Engineer: This site on an Actinomycetes pyruvate kinase mixes greasy side chains, charged groups and exposed backbone, so a binder has to cover nonpolar surface without stranding polar atoms away from water.

The target sequence is: MPRTKRGVISYAARDIGERLDAKALVAFTQSGDTVRRLARLHTPLPLLAFTAWPEVRSQLAMTWGTETFIVPKMESTDGMIRQVDKSLLELGRYKRGDLVVIVAGAPPGTVGSTNLIHVHRIGEDDV

The starting minibinder, 64 residues long, is: SDEEQEDALSRIYEAFVSRIVSLYKASTSSKTYRELIKLAFSFLKAVDDTEEQLQKEEAEALAN

The predicted pose of the binder on its target:
């Protein structure tokens, strides 16, 4: 088990996703670091990367077989969850009620650096 | 000690992960976001405490 905050959060998110038979791990990333940490765990779960930065998408495309999506900057956690619902439903491979685990190294709308793990059913209202 | 800290971190990790999984399996379909945030903060504090102790022990070992 990793001993850094970011390493432990990524390790836990993968573990939770596997125990719950999640359909995907979804990582919001500014630098690609969260996605690279997840990929190194060799999980069988699909890994989806969401970033607002085209250079990060390009870097991740070179590093992993993961799917990477350009998304707007998120201003809130609710916005992040809605973006996951929109993007995954548009793909046509996911449906309402599918379970995903959302990971963010620096959640939107949060002052300072805070790591987030959120277990979400696509299309469910969390508020 | 290192072993005691690793054992403590492993127990806190398992409690964290197990509680999240249990909350979800309870089939409440409830919003678990606030519970995950509270658990994440508690877990992050434990990780920070463990890192701080390891740094202290490494400094003591180098001083020998």
């Amino acid at each position: 088990m990793p001993r850094t905050k970011r390493g432990v959060i990524s390790y836990a998110a993968r573990d939770i996703g596997e125990r719950l038979d999640a359909k995907a791990l979804v990582a919001f990333t500014q630098s690609g670091d969260t996605v690279r940490r997840l990929a190194r765990l060799h999980t069988p779960l699909p890994l989806l990367a969401f970033t607002a930065w085209p250079e990060v998408r390009s870097q991740l495309a070179m590093t992993w077989g993961t799917e990477t999506f350009i998304v707007p900057k998120m201003e809130s956690t609710d916005g992040m969850i809605r973006q996951v619902d929109k993007s995954l439903l548009e793909l046509g491979r996911y449906k309402r009620g599918d379970l995903v685990v959302i990971v963010a190294g620096a959640p939107p709308g949060t002052v300072g650096s805070t790591n987030l793990i959120h277990v979400h059913r696509i299309g469910e209202d969390d508020v | 000690s290192d072993e005691e800290q690793e054992d403590a971190l492993s127990r806190i990790y398992e409690a964290f992960v197990s509680r999240i999984v249990s909350l979800y399996k309870a089939s409440t379909s409830s919003k678990t976001y606030r519970e995950l945030i509270k658990l994440a903060f508690s877990f992050l504090k434990a990780v920070d405490d463990t890192e701080e102790q390891l740094q202290k022990e490494e400094a003591e070992a180098l001083a020998n």

Analyst: Every structure and binding outcome here comes from a model, and none is a measurement. The binder meets the target with two helices. Each variant is built on, and compared with, the baseline, meaning the best design so far.

Engineer: Is Val17Asn an upgrade?

Analyst: No, a predicted downgrade. On the binder's first helix, Val17 rests against the target's Ala12, Ile16 and Arg19. With asparagine, no reliable bound arrangement emerges. A polar amide probably suits this largely nonpolar patch poorly, and valine stays.

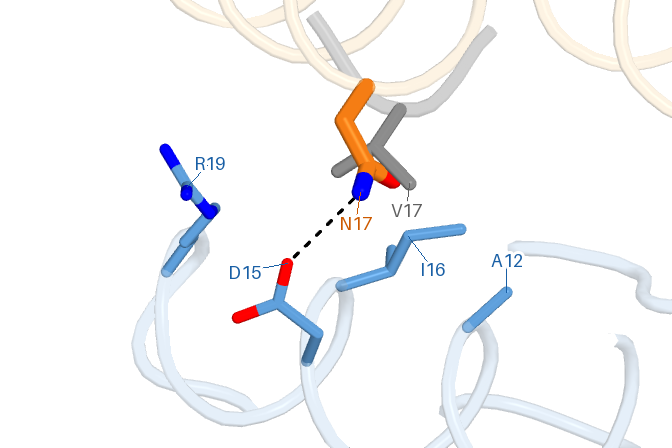
Val17Asn, with the old side chain in gray, the new one in orange, and target residues Ala12, Asp15, Ile16 and Arg19 in blue. Each close-up shows one of several predicted models, with close polar atoms joined by dashes; the text goes by what most predictions agree on, which may be fewer bonds.

Engineer: Can I order Glu6Met/Val17Ala without worrying about losing binding?

Analyst: No, binding is predicted to drop, so neither is kept. Methionine cannot form the salt bridge from first-helix Glu6 to target Arg3, and alanine offers less packing surface than valine. The binder's placement again becomes uncertain, and either mutation could be responsible.

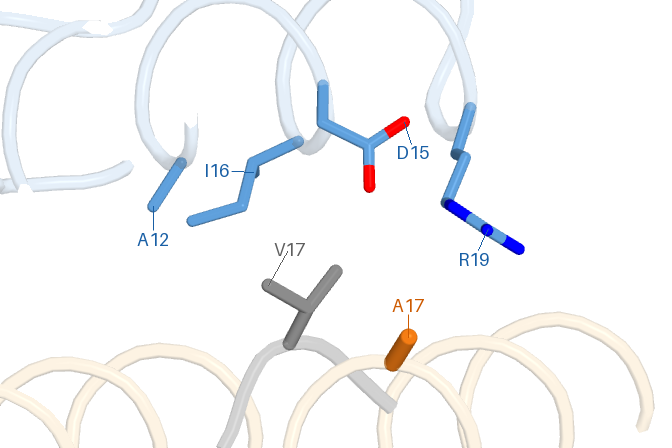
Val17Ala beside target Ala12, Asp15, Ile16 and Arg19.

Engineer: Should I expect Leu9Val/Val47Arg to leave binding intact, or change it?

Analyst: Expect it to stay intact. Valine at binder position 9 touches target Met1, as leucine does. On the second helix, Val47 only grazes target Thr4, Lys5 and Val8, and arginine finds no lasting partner. The binder shifts, gaining contact with target His118 but losing a salt bridge to target Lys5, perhaps an even trade. The baseline stands.

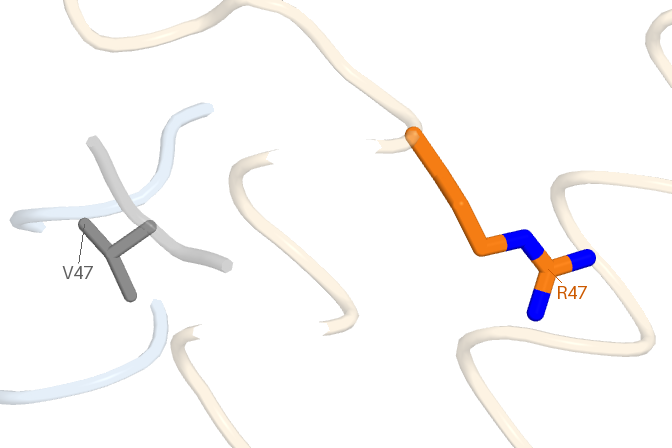
Val47Arg, with the old binder overlaid on the new pose and no target residue near enough to draw.

Engineer: True or false: Tyr33Gln weakens binding.

Analyst: False, predicted binding becomes far stronger, and this is the new baseline. Neither residue at this second-helix position steadily touches the target, so the effect looks indirect. The binder resettles: its Lys25 and Arg34 hydrogen-bond to the backbone of target Arg19 and Asp126, respectively, and Arg34 meets target His118. Some packing on target Ile9 and Ile16 goes, as does the salt bridge to target Lys5. The contacts do not explain why glutamine prompts the move.

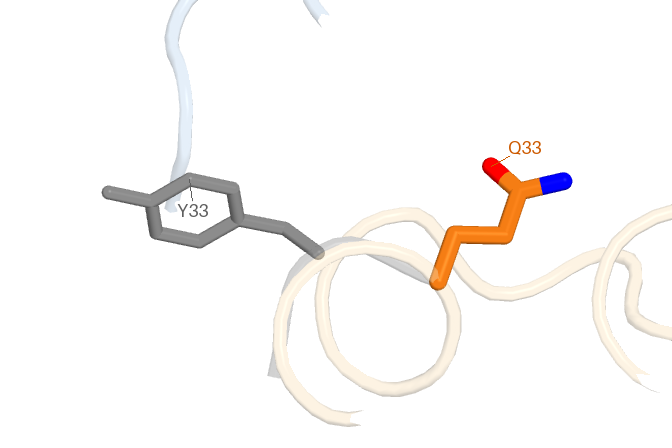
Tyr33Gln, with the old binder overlaid on the new pose and no target residue within drawing range.

Engineer: If the Phe41Asn/Glu51Val variant were made, would it lose grip on the target?

Analyst: No, its modelled grip tightens, and both second-helix mutations carry forward. Binder Phe41 lies against target Ile9, Asn115, Leu116 and Ile117. Asparagine keeps the last two, both in a strand, and adds a hydrogen bond to the Ile117 backbone. Binder Glu51 has no stable partner, whereas valine leans on target Arg3. Either gain could matter, and this variant cannot separate them.

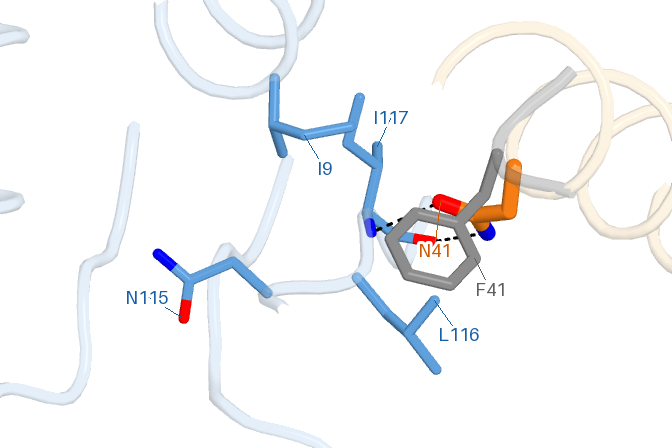
Phe41Asn with target Ile9, Asn115, Leu116 and Ile117.

Engineer: Is Ile37Gln/Glu52Gln an upgrade?

Analyst: No, a large predicted downgrade, so the baseline holds. On the second helix, Ile37 packs against target Val119, while glutamine instead hydrogen-bonds to target His118 and the Ile117 backbone. Binder position 52 loses touch with target Lys5. The binder also moves, breaking its Lys25 hydrogen bond and the packing of its Asn41 on target Leu116. The new hydrogen bonds may come at the cost of a better overall fit.

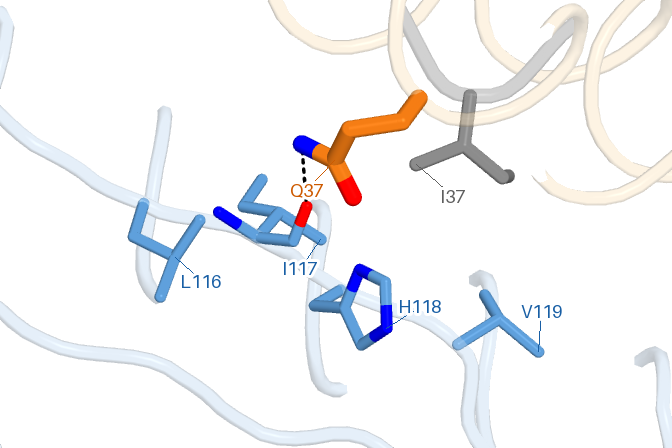
Ile37Gln beside target Leu116, Ile117, His118 and Val119.

Engineer: Can I order Glu6Ile/Ile37Thr without risking binding?

Analyst: Yes, predicted binding holds steady, though the pair is not adopted. Isoleucine at position 6 still lies against target Arg3 without the salt bridge, and threonine only brushes target Ile117 and Val119. New salt bridges may compensate, linking binder Asp7 to target Arg3, and binder Asp48 and Asp49 to target Arg6.

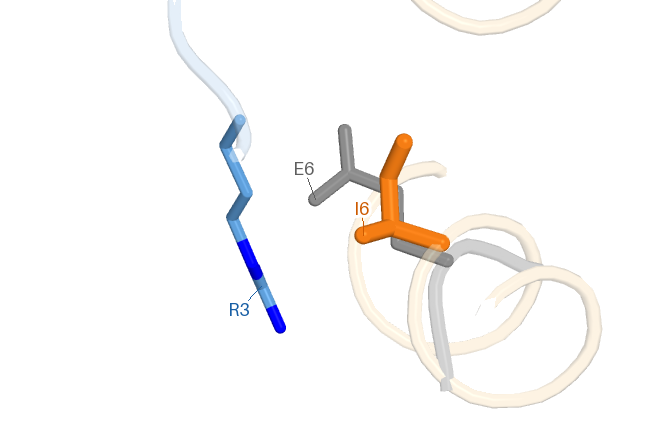
Glu6Ile next to target Arg3.

Engineer: Should I expect Ser10Glu/Ala59Glu to preserve binding, or change it?

Analyst: Preserve it, by the prediction. Binder position 10, on the first helix, touches target Met1 with either side chain, and position 59, late in the second helix, has no regular partner either way. The added charges seem to find nothing to pair with, and the baseline is unchanged.

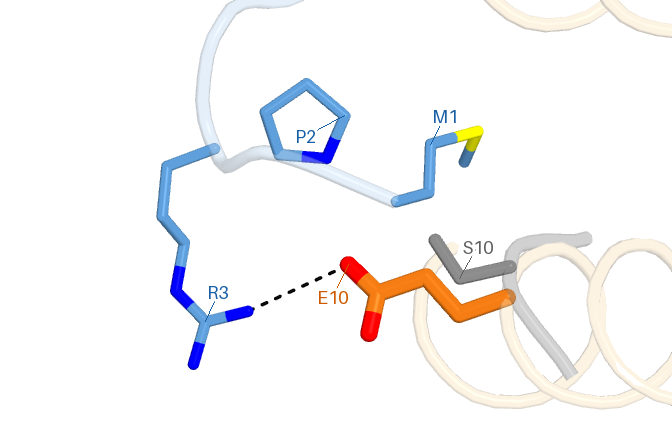
Ser10Glu with target Met1, Pro2 and Arg3.

Engineer: True or false: Asn41Leu makes this a weaker binder.

Analyst: True, it is computed to be weaker. Leucine keeps contact with target Leu116 and Ile117 and adds Ile9 and Asn115, but its side chain cannot hydrogen-bond to the Ile117 backbone. That bond appears to be worth more than the extra packing, and asparagine stays.

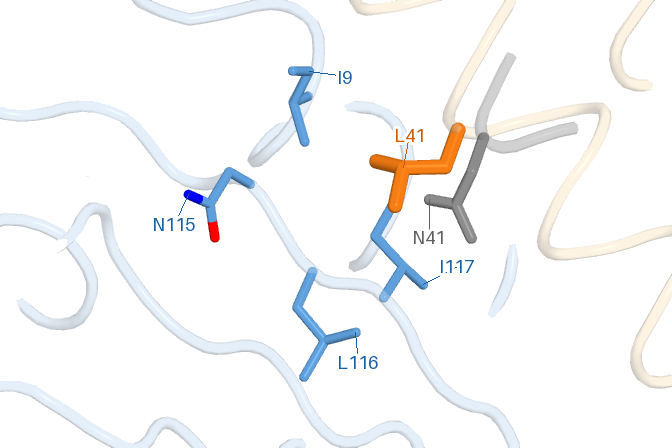
Asn41Leu among target Ile9, Asn115, Leu116 and Ile117.

Engineer: If Asn41Met were made, would it lose grip?

Analyst: Yes, its predicted grip loosens, so it is set aside. Flexible methionine reaches target Ile9, Leu116 and Ile117, yet it too gives up the backbone hydrogen bond. Two differently shaped nonpolar residues falling short suggests that the missing polar group matters more than shape.

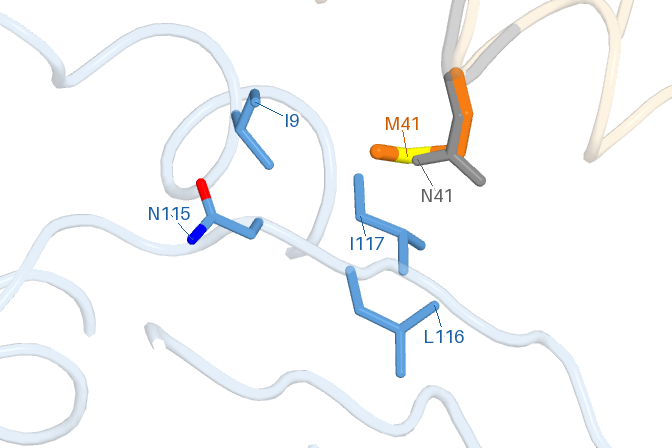
Asn41Met among target Ile9, Asn115, Leu116 and Ile117.

Engineer: Is Arg34Lys an upgrade?

Analyst: No, more of a sidegrade in the model. In the current baseline, second-helix Arg34 only skims the target's last residues, Asp125, Asp126 and Val127. Lysine settles against Asp126 with the same positive charge, which may be why so little changes. Arginine remains.

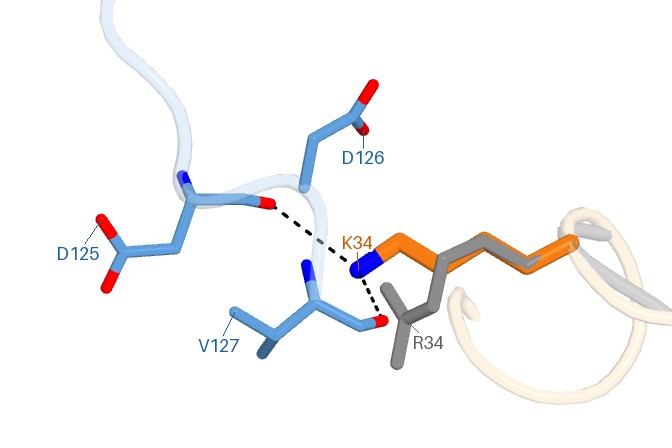
Arg34Lys near target Asp125, Asp126 and Val127.

Engineer: Can I order Glu14Ile without worrying about losing binding?

Analyst: No, expected binding falls sharply, and glutamate is retained. On the first helix, Glu14 forms a salt bridge with target Arg19, despite sitting near the like charge of target Asp15. Isoleucine makes no lasting contact, and binder Val17 also loses its hold on Arg19. The salt bridge seems to outweigh any repulsion, and may position the arginine for packing.

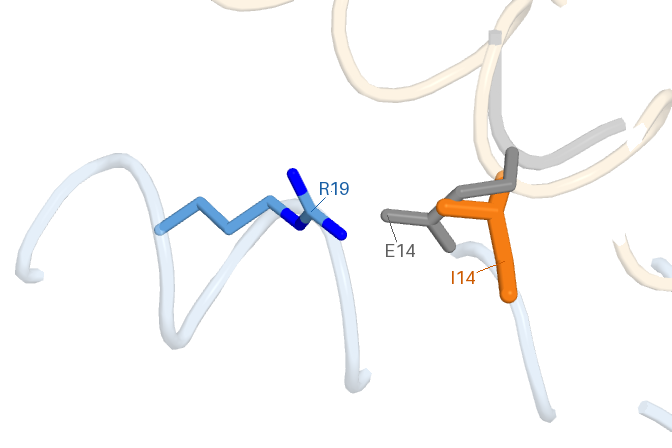
Glu14Ile beside target Arg19.

Engineer: Should I expect Ser18Thr to leave binding intact, or change it?

Analyst: Expect it to remain intact. First-helix Ser18 hardly reaches target Arg19, whereas threonine hydrogen-bonds to it, and binder Glu52 gains a salt bridge to target Lys5. Competition from water may make these links worth little. The baseline keeps serine.

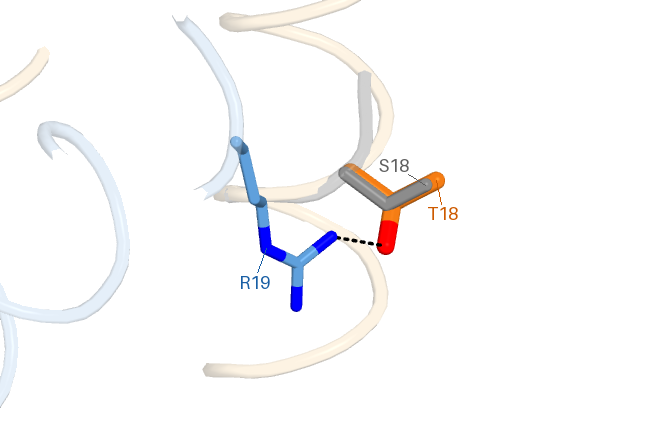
Ser18Thr beside target Arg19.

Engineer: True or false: Glu6Met/Arg34Tyr weakens binding.

Analyst: False, it is predicted to bind more strongly, and both mutations join the baseline. Methionine keeps the packing on target Arg3, while binder Asp7 takes over the salt bridge. Tyrosine lies against target Asp126 and Val127, which arginine only skims, so its broad ring may help, though neither mutation is tested alone. The result also points to Val17Ala as the likelier problem in the earlier pairing with Glu6Met.

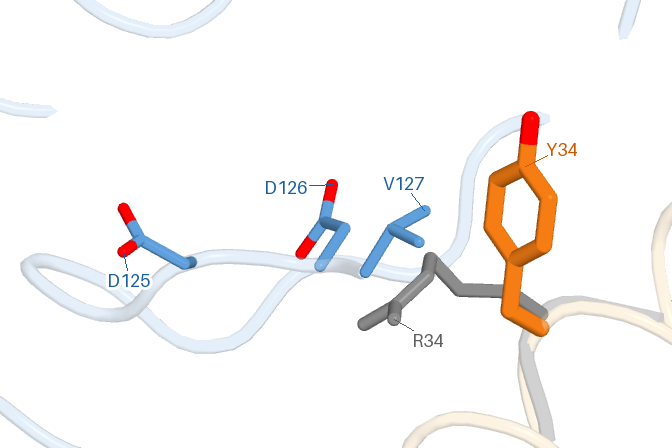
Arg34Tyr near target Asp125, Asp126 and Val127.

Engineer: Would a Leu44Trp/Gln55Trp variant lose grip on the target?

Analyst: Yes, its modelled grip loosens greatly, and neither second-helix mutation is kept. Position 44 trades target Ala12 for Val8, Ile9 and Ile117. Position 55 goes from marginal contact to covering target Arg3, Thr4, Lys5 and Val8, with a hydrogen bond to the Arg3 backbone. However, the binder shifts, losing its Asp7 salt bridge and the bond from its Asn41 to target Ile117. The added bulk plausibly displaces more valuable contacts.

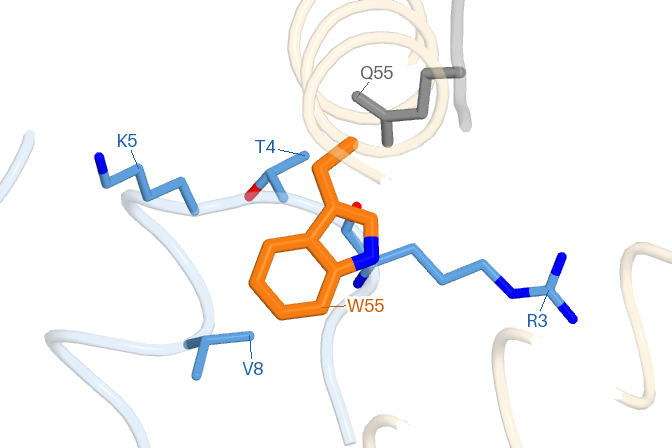
Gln55Trp with target Arg3, Thr4, Lys5 and Val8, the old binder overlaid on the new pose.

Engineer: Is Gln55Tyr an upgrade?

Analyst: No, a predicted sidegrade, so glutamine stays. Tyrosine turns a glancing contact with target Arg3 into packing and a backbone hydrogen bond, with no evident benefit. An aromatic ring is therefore tolerated here, which hints that position 44, or tryptophan's greater size, accounts for the previous loss.

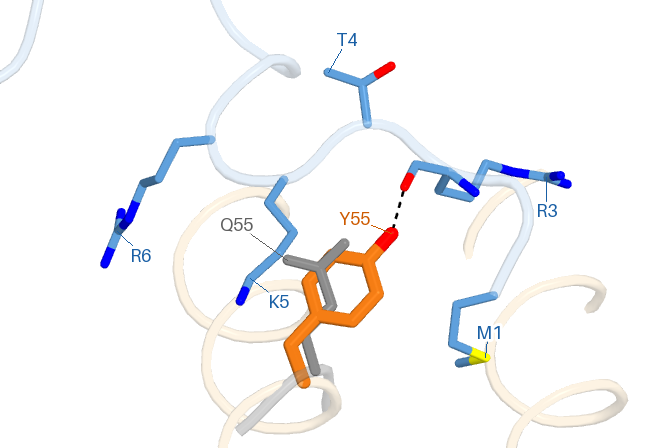
Gln55Tyr with target Met1, Arg3, Thr4, Lys5 and Arg6.

Engineer: Can I order Ser10Glu/Asp48Glu without sacrificing binding?

Analyst: Yes, computed binding holds level, and the baseline stands. Binder Glu10 keeps serine's contact with target Met1, this time adding a hydrogen bond to its backbone and a salt bridge to target Arg3. On the second helix, Asp48 hydrogen-bonds to the backbone of target Val8, while the longer glutamate only packs against Val8 and Ile9. Gains and losses may cancel.

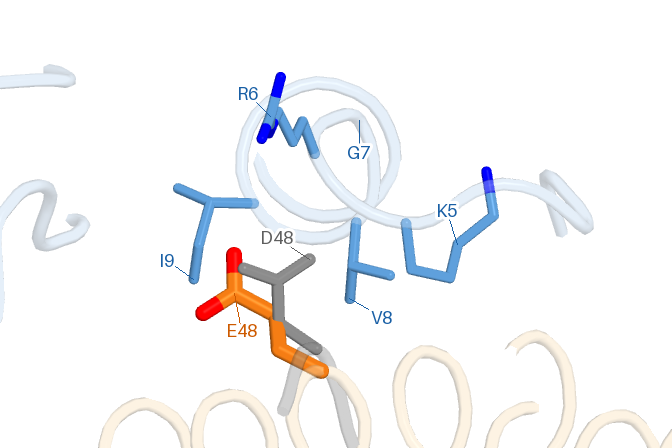
Asp48Glu with target Lys5, Arg6, Gly7, Val8 and Ile9.

Engineer: Which design comes out best overall?

Analyst: The one carrying Glu6Met/Tyr33Gln/Arg34Tyr/Phe41Asn/Glu51Val. It is predicted to bind far better than the start, with a confidently modelled interface.

Its sequence is: SDEEQMDALSRIYEAFVSRIVSLYKASTSSKTQYELIKLANSFLKAVDDTVEQLQKEEAEALAN

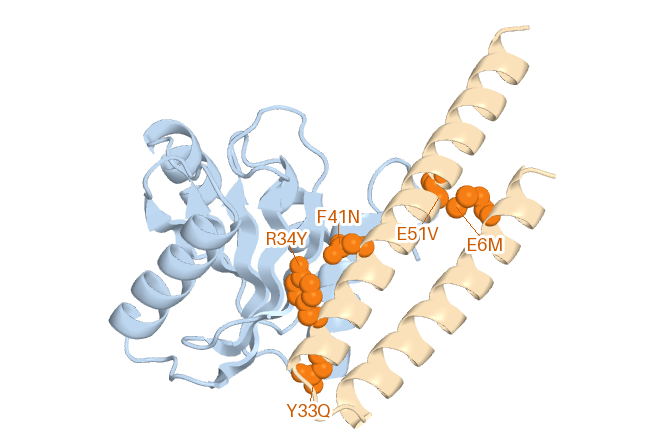
The whole final complex, with the target pale blue, the binder pale orange and side chains that differ from the start as orange spheres.

Engineer: What does this target want from a binder?

Analyst: On the binder's first helix, the predictions favor glutamate at 14 and nonpolar valine at 17, both engaging target Arg19. Around them, binder Tyr13 hydrogen-bonds to target Asp15, and binder Val21, Tyr24 and Lys25 cover target Leu20, although no variant tests those four.

On the second helix, they favor asparagine at 41 to bond with the target's strand backbone, and glutamine over tyrosine at 33, apparently for an indirect reason. Methionine at 6, tyrosine at 34 and valine at 51 are supported only as members of pairs.

They disfavor asparagine and probably alanine at 17, losing the salt bridge at 14, nonpolar replacements at 41, paired glutamines at 37 and 52, and paired tryptophans at 44 and 55. Extra contacts often leave predicted binding unchanged, so preserving the links to target Arg19 and the Ile117 backbone comes first.